Researcher: The target is an ABM domain-containing protein: MAETLEITTLRPAAGRTAKDFVEANADINAYLQRQPGFLWRRIVGTNDGRIIDIVAYDSLPHARAGAAGITGEMADSPVHATIDHDSVDWQITTALQYRM

The starting minibinder is: SDAAERSRIEYLASMLRPQVAEEADDPEARELLREVERFERKARSGSGGVADLRRQLRRLQKRYGKIVRRAAAEADDDDDDDDDD

In silico complex, binder last:
Amino acid sequence: MAETLEITTLRPAAGRTAKDFVEANADINAYLQRQPGFLWRRIVGTNDGRIIDIVAYDSLPHARAGAAGITGEMADSPVHATIDHDSVDWQITTALQYRM
Amino acid sequence: SDAAERSRIEYLASMLRPQVAEEADDPEARELLREVERFERKARSGSGGVADLRRQLRRLQKRYGKIVRRAAAEADDDDDDDDDD
């Protein structure tokens, strides 16, 4: 099955850390577990201090619905305050190759 | 503070816009996109109180949520061949 990946690259807000971002995600993790088509999530850090947040869904429509709720239904999440808003790059992608 | 909340409202609107733009084939989403762009300009201009801006953003987000949930439900039905026996 080809996964649809929502990929968000960001930096923590001034005075915050990647750990703050991860800790503030408890409600987002629960939200994602409820979303149709949610498969898995990985939050990783780069050597230059960016965070890459990858959420996998089983289809594009499910990914779009899931992403909409992170900033809509979950608009009050503490995670948003941990993000440098001007640093955010968001995209939805599809797999061009899948290998196990 | 009002300034921090306004910044958060502007951020959430800036995330909503590209998502709505991905639904360009839906006429309701095209209309919504124009409204989101207008809202972003209003929020950046300093117009309106924070409470009013928050209510407006929530309405835009709810409209978008309905569009994408409906599209996801329709895609599931089509993929599952829901005309069964």

Modeller: All structures and binding outcomes here are computed predictions, not measurements.

Researcher: Does changing the binder's V to Y at position 68 and A to V at position 72 compromise binding?

Modeller: Yes, predicted binding suffers severely. In helix 3, V68 rests against target R64 and A65, and A72 against target P61. The candidate cannot be placed reliably, perhaps because the larger side chains crowd this surface.

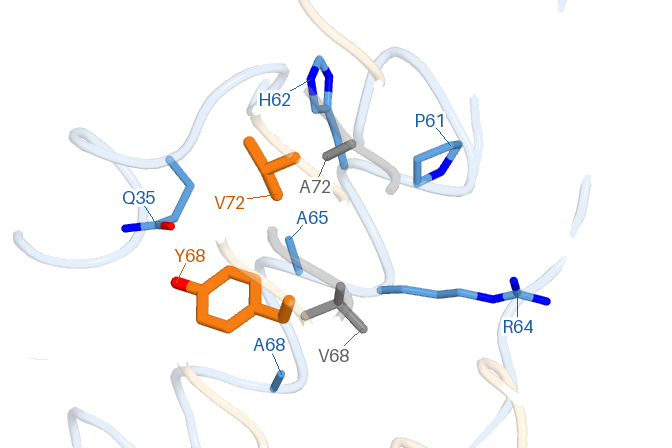
V to Y at position 68 and A to V at position 72, with old side chains gray, new ones orange, and target residues including P61, R64 and A65 blue. These views use one predicted model apiece and draw its polar contacts as dashes; the discussion ignores those that don't recur across predictions.

Researcher: What is the net effect of S to H at position 7 and A to L at position 75?

Modeller: A loss in predicted binding. Position 7, in helix 1, still grazes target H85, and position 75, in helix 3, still meets target P61. These contacts don't explain the loss.

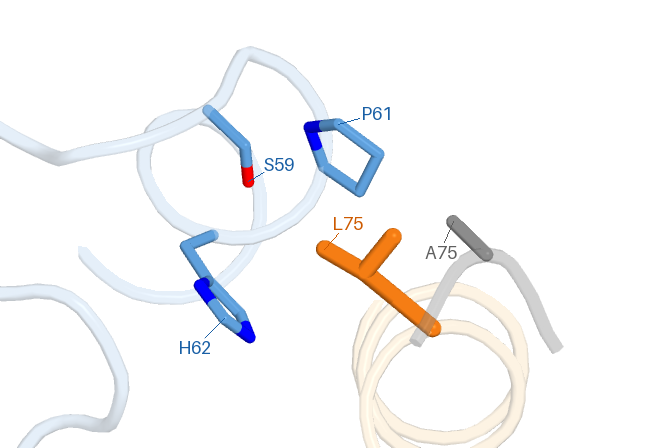
A to L at position 75, near target S59, P61 and H62.

Researcher: Is binding diminished with Y to H at position 64 and V to T at position 68?

Modeller: No, it is predicted to be enhanced, and this candidate becomes the parent sequence. In helix 3, H64 keeps tyrosine's contact with target A68, while T68 reaches target A68 as well as R64 and A65. Binder E22 also settles against target R64. Compact polar groups may suit this patch, though neither substitution is isolated.

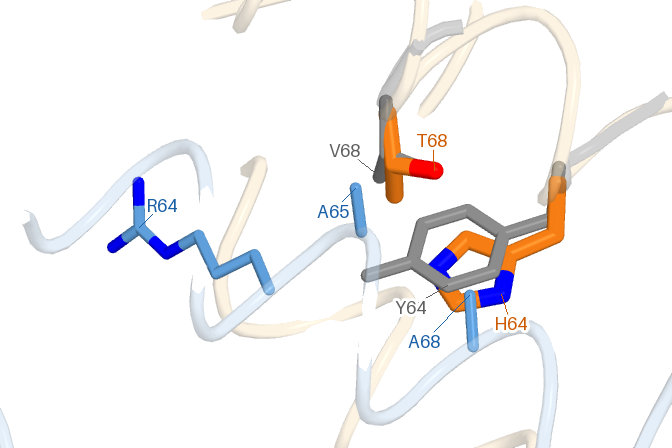
Y to H at position 64 and V to T at position 68, near target R64, A65 and A68.

Researcher: Does D to A at position 25 compromise binding relative to the parent sequence?

Modeller: No, predicted binding roughly matches it. Neither side chain at this loop position engages the target steadily, and the parent sequence keeps D25.

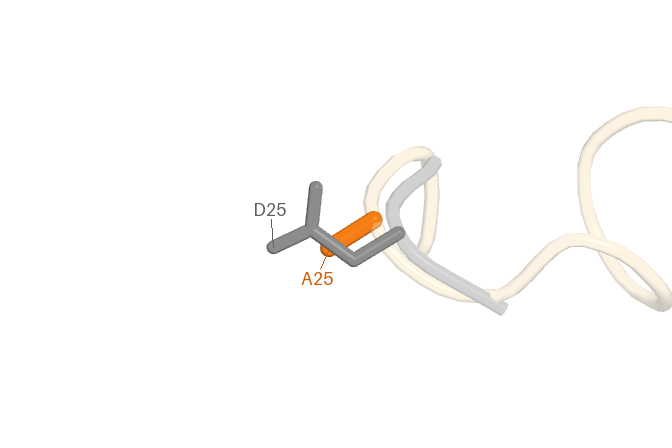
D to A at position 25, with no target residue close enough to draw.

Researcher: What is the net effect of Q to F at position 19 and E to T at position 22?

Modeller: A large predicted loss. In helix 1, Q19 lies against target A67 and W90, while E22 touches W90 and forms a salt bridge with target R64. No dependable complex emerges, so the blame cannot be divided.

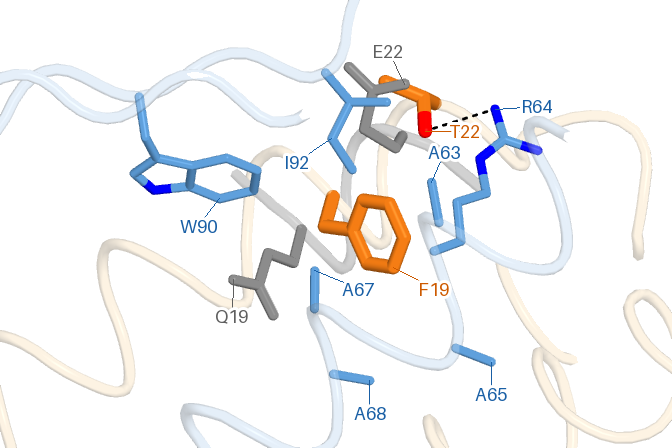
Q to F at position 19 and E to T at position 22, near target R64, A67 and W90.

Researcher: Is binding diminished with E to R at position 22 and R to A at position 58?

Modeller: Yes, greatly, in the prediction. Binder R22 keeps the backbone hydrogen bond to target R64 and the contact with target W90, but loses the salt bridge. Neighbouring positive charges may repel. Position 58, in helix 3, has no stable target contact either way.

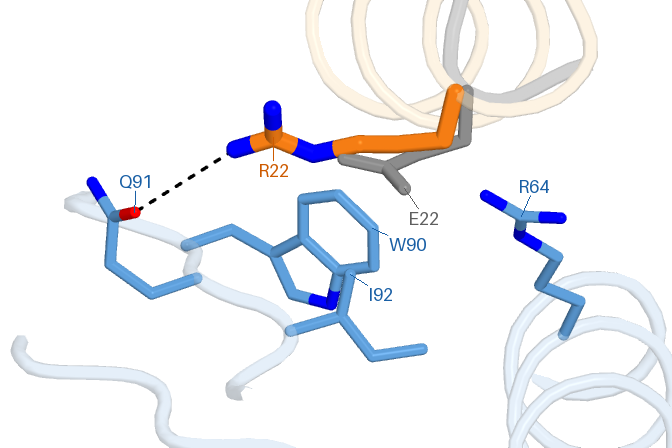
E to R at position 22, near target R64 and W90.

Researcher: Does Y to T at position 11, with Q to I at position 61, compromise binding?

Modeller: Yes, modelled binding falls sharply. Position 11, in helix 1, keeps target H80 but trades H85 for I83. Position 61, in helix 3, loses its hydrogen bond to the target T71 backbone. Binder M15 also leaves target W90, and new hydrogen bonds from binder E10 and S14 to target H85 apparently don't compensate.

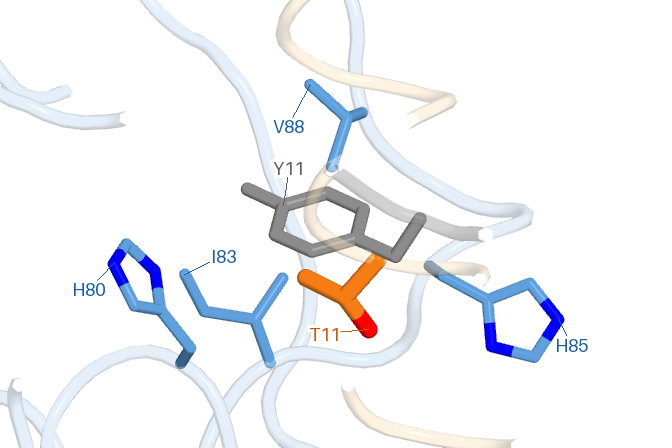
Y to T at position 11, near target H80, I83 and H85.

Researcher: What is the net effect of Y to W at position 11 and E to F at position 23?

Modeller: A large loss in computed binding. Binder W11 meets target H85 and V88 instead of H80 and H85, and F23 leans on target R64, which E23 only brushes. Binder P18 and E22 both lose target W90, suggesting that the added bulk displaces helix 1.

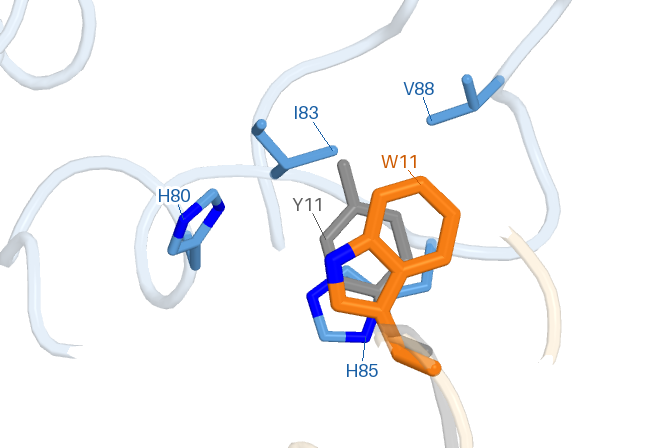
Y to W at position 11, near target H80, H85 and V88.

Researcher: Is binding diminished with E to A at position 22 alone?

Modeller: Yes, predicted binding is diminished. The backbone hydrogen bond to target R64 survives, as it needs no side chain, but the salt bridge and the packing against target R64 and W90 disappear. Glutamate's length, charge or both seem useful.

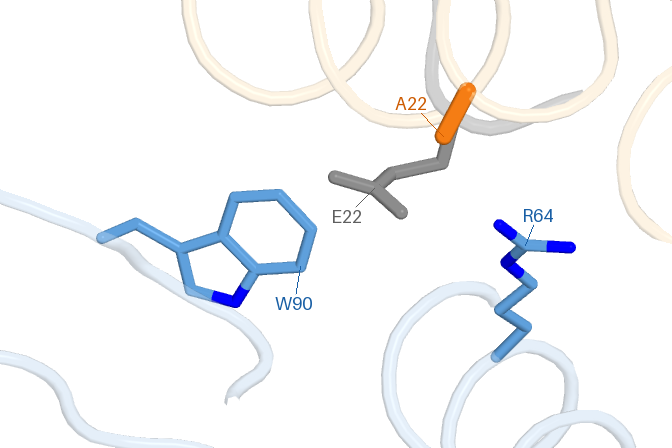
E to A at position 22, near target R64 and W90.

Researcher: Does Q to I at position 61 alone compromise binding?

Modeller: Yes, it is predicted to. Isoleucine touches target T71 but has no amide to hydrogen-bond with its backbone, and the contact with target G72 goes. Binder L12 also loses target A75 and H80. These losses seem to outweigh hydrogen bonds gained by binder Y11 and Q19.

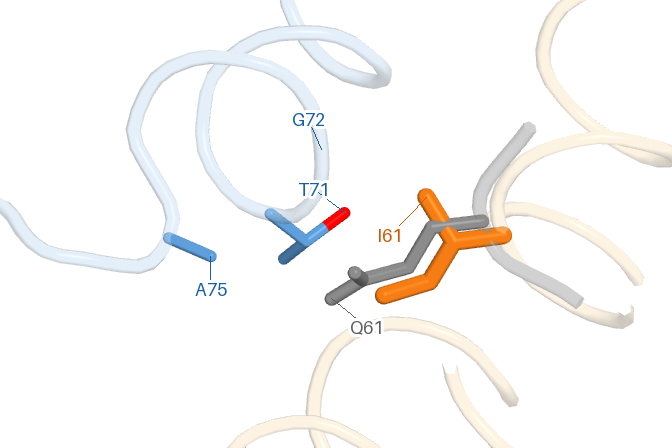
Q to I at position 61, near target T71, G72 and A75.

Researcher: What is the net effect of M to L at position 15 and A to S at position 75?

Modeller: A net predicted loss. In helix 1, L15 retains target T71 and V88 but misses W90, and binder L12 loses target T71. Binder S75 still meets target P61. Methionine's longer reach may matter, although the substitutions aren't separated.

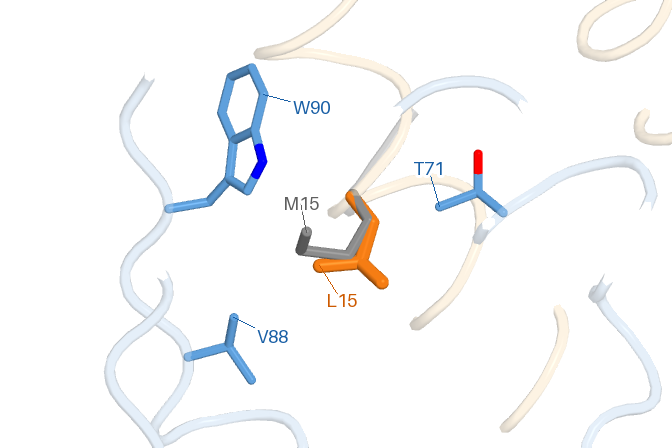
M to L at position 15, near target T71, V88 and W90.

Researcher: Is binding diminished with T to Y at position 68?

Modeller: Yes, predicted binding drops steeply. Threonine fits against target R64, A65 and A68, whereas tyrosine again leaves no trustworthy arrangement, this time on its own. Its ring is probably too large for the gap between the helices.

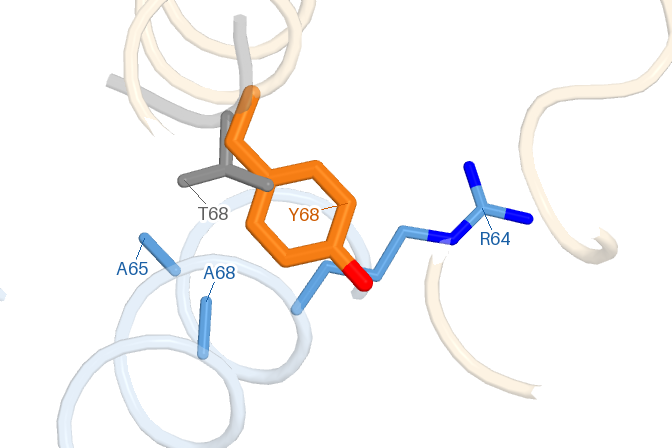
T to Y at position 68, near target R64, A65 and A68.

Researcher: Does M to F at position 15, with E to D at position 23, compromise binding?

Modeller: Yes, heavily, according to the prediction. Yet binder F15 keeps target T71, V88 and W90, D23 gains a salt bridge to target R64, and binder Y11 and Q19 add hydrogen bonds. The contacts don't account for this result.

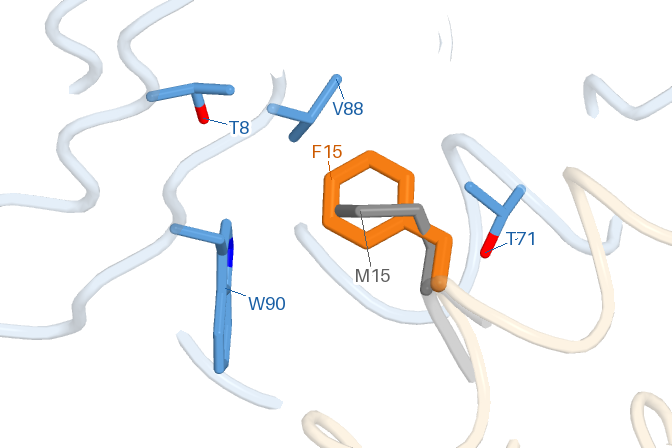
M to F at position 15, near target T71, V88 and W90.

Researcher: What is the net effect of S to Q at position 7?

Modeller: Essentially none is predicted. Both polar side chains merely skim target H85, and the parent sequence keeps S7.

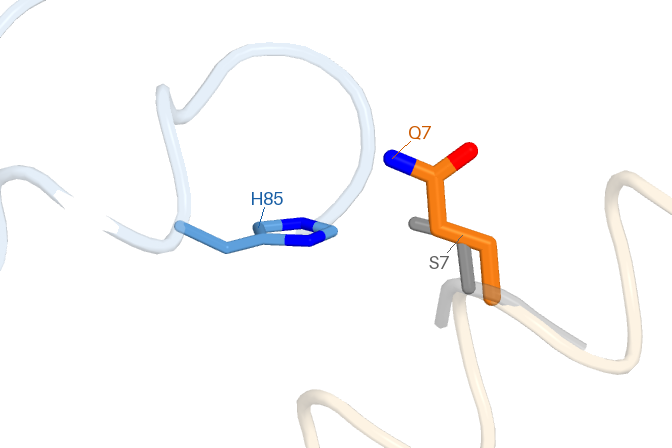
S to Q at position 7, near target H85.

Researcher: Is binding diminished with R to L at position 8?

Modeller: No, modelled binding is enhanced, and L8 joins the parent sequence. In helix 1, arginine hydrogen-bonds to the target A75 backbone and pairs with target D76, while leucine only brushes target A75, H80 and H85. The contacts don't explain the gain, though exposed salt bridges often contribute little because water competes for the charges.

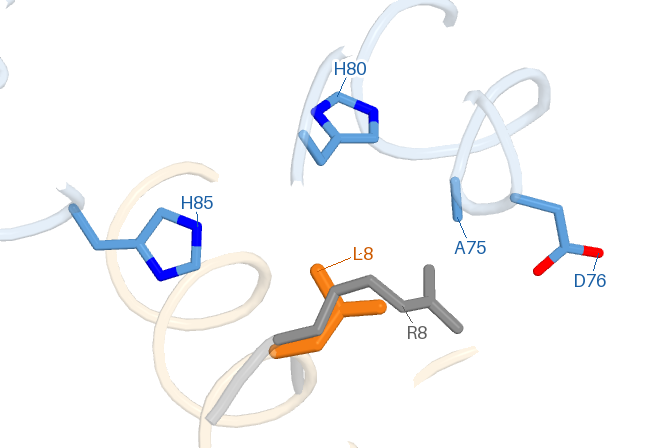
R to L at position 8, near target A75, D76, H80 and H85.

Researcher: Does E to Y at position 22, with A to H at position 75, compromise binding?

Modeller: Yes, binding is expected to weaken. Binder Y22 lies against target R64 but gives up the salt bridge, the backbone hydrogen bond and the contact with target W90. Binder H75 keeps target P61. Position 22 is a plausible cause, though not isolated here.

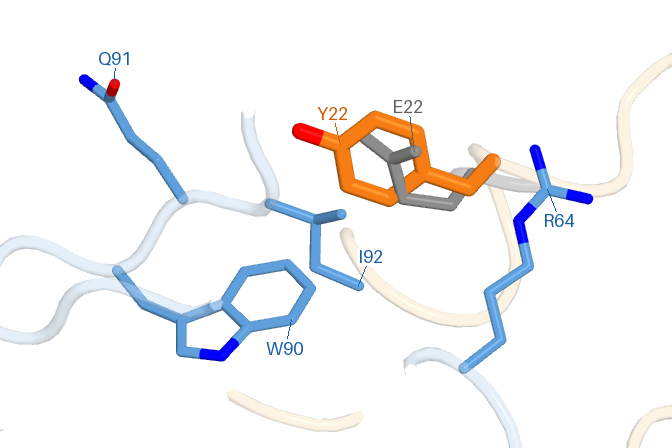
E to Y at position 22, near target R64 and W90.

Researcher: What is the net effect of Q to L at position 19 and A to G at position 72?

Modeller: A large predicted loss, with no reliable placement on the target. Leucine removes the amide beside target A67 and W90. Glycine removes the methyl that meets target P61 and may loosen helix 3. Either could be responsible.

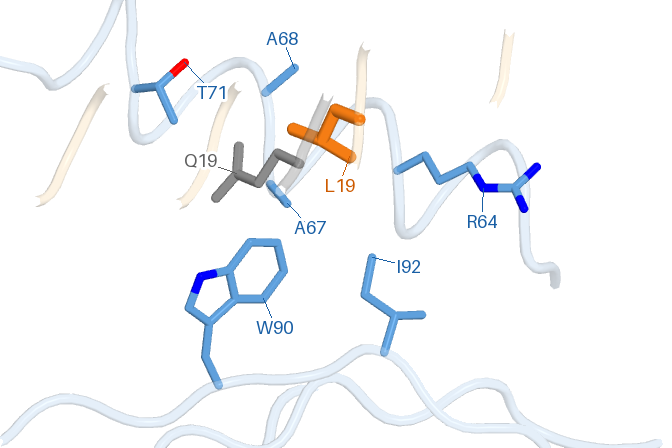
Q to L at position 19, near target A67 and W90.

Researcher: Is binding diminished with P to K at position 18 and D to E at position 76?

Modeller: No, predicted binding is enhanced, and both enter the parent sequence. Binder K18 keeps the contact with target W90, and E76, in helix 3, keeps the hydrogen bond to target H62. Binder Q19 gains a hydrogen bond to the target A67 backbone, and E23 settles against target R64 as E22 loses its packing and salt bridge there. Removing proline may regularize helix 1, but the longer acid could also contribute.

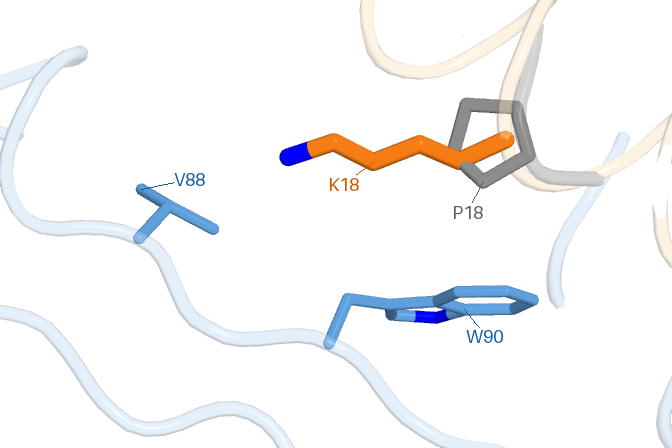
P to K at position 18, near target V88 and W90.

Researcher: Does A to W at position 72, with A to F at position 75, compromise binding?

Modeller: Yes, computed binding weakens. Both positions leave target P61: binder W72 meets target P36 and hydrogen-bonds to H62, while F75 just grazes target S59. Binder R54 gains a salt bridge to target D76, but binder H64 loses target A68, suggesting that the rings shift helix 3.

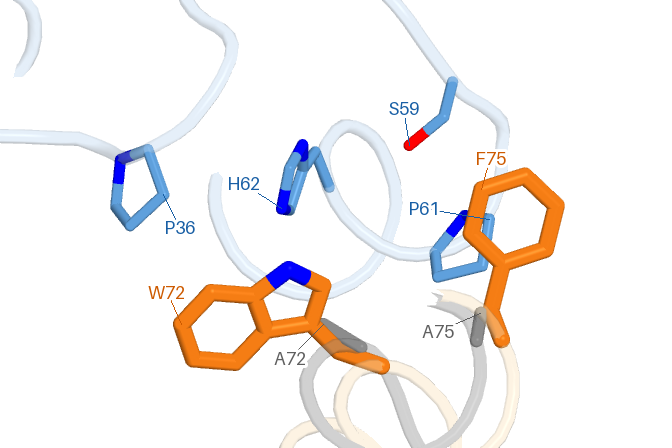
A to W at position 72 and A to F at position 75, near target P36, S59, P61 and H62.

Researcher: Which candidate is best overall?

Modeller: The one combining R to L at position 8, P to K at position 18, Y to H at position 64, V to T at position 68 and D to E at position 76. It is predicted to bind far better than the start, with a confidently modelled interface.

Its sequence is: SDAAERSLIEYLASMLRKQVAEEADDPEARELLREVERFERKARSGSGGVADLRRQLRRLQKRHGKITRRAAAEAEDDDDDDDDD

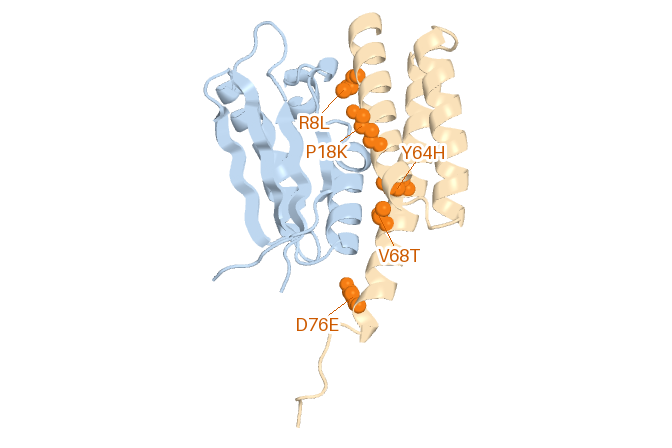
The final complex, with the target pale blue, the binder pale orange, and side chains that differ from the start as orange spheres.

Researcher: What does this target want from a binder?

Modeller: The predictions favor two helices laid against it. On helix 1, leucines at positions 8 and 12 meet target H80, with L12 also covering target T71 and A75. Aromatic Y11 meets target H85 and V88, and flexible M15 spans target T71 and W90. The long polar side chains of binder K18, Q19 and E22 gather around W90, with Q19 hydrogen-bonding to the target A67 backbone. Glutamate is preferred at position 22, beside target R64, even though the final complex lacks that salt bridge.

On helix 3, they favor an amide at position 61 for the target T71 backbone, histidine at 64 and compact threonine at 68 against the target's R64 to A68 stretch, alanines at 72 and 75 against target P61, and glutamate at 76 for target H62.

They disfavor bulk at binder positions 68, 72 and 75, most clearly tyrosine at 68, and removing the acid at 22 or the amide at 61. Candidates replacing binder Y11, M15 or Q19 also fare worse, though each carries a second substitution.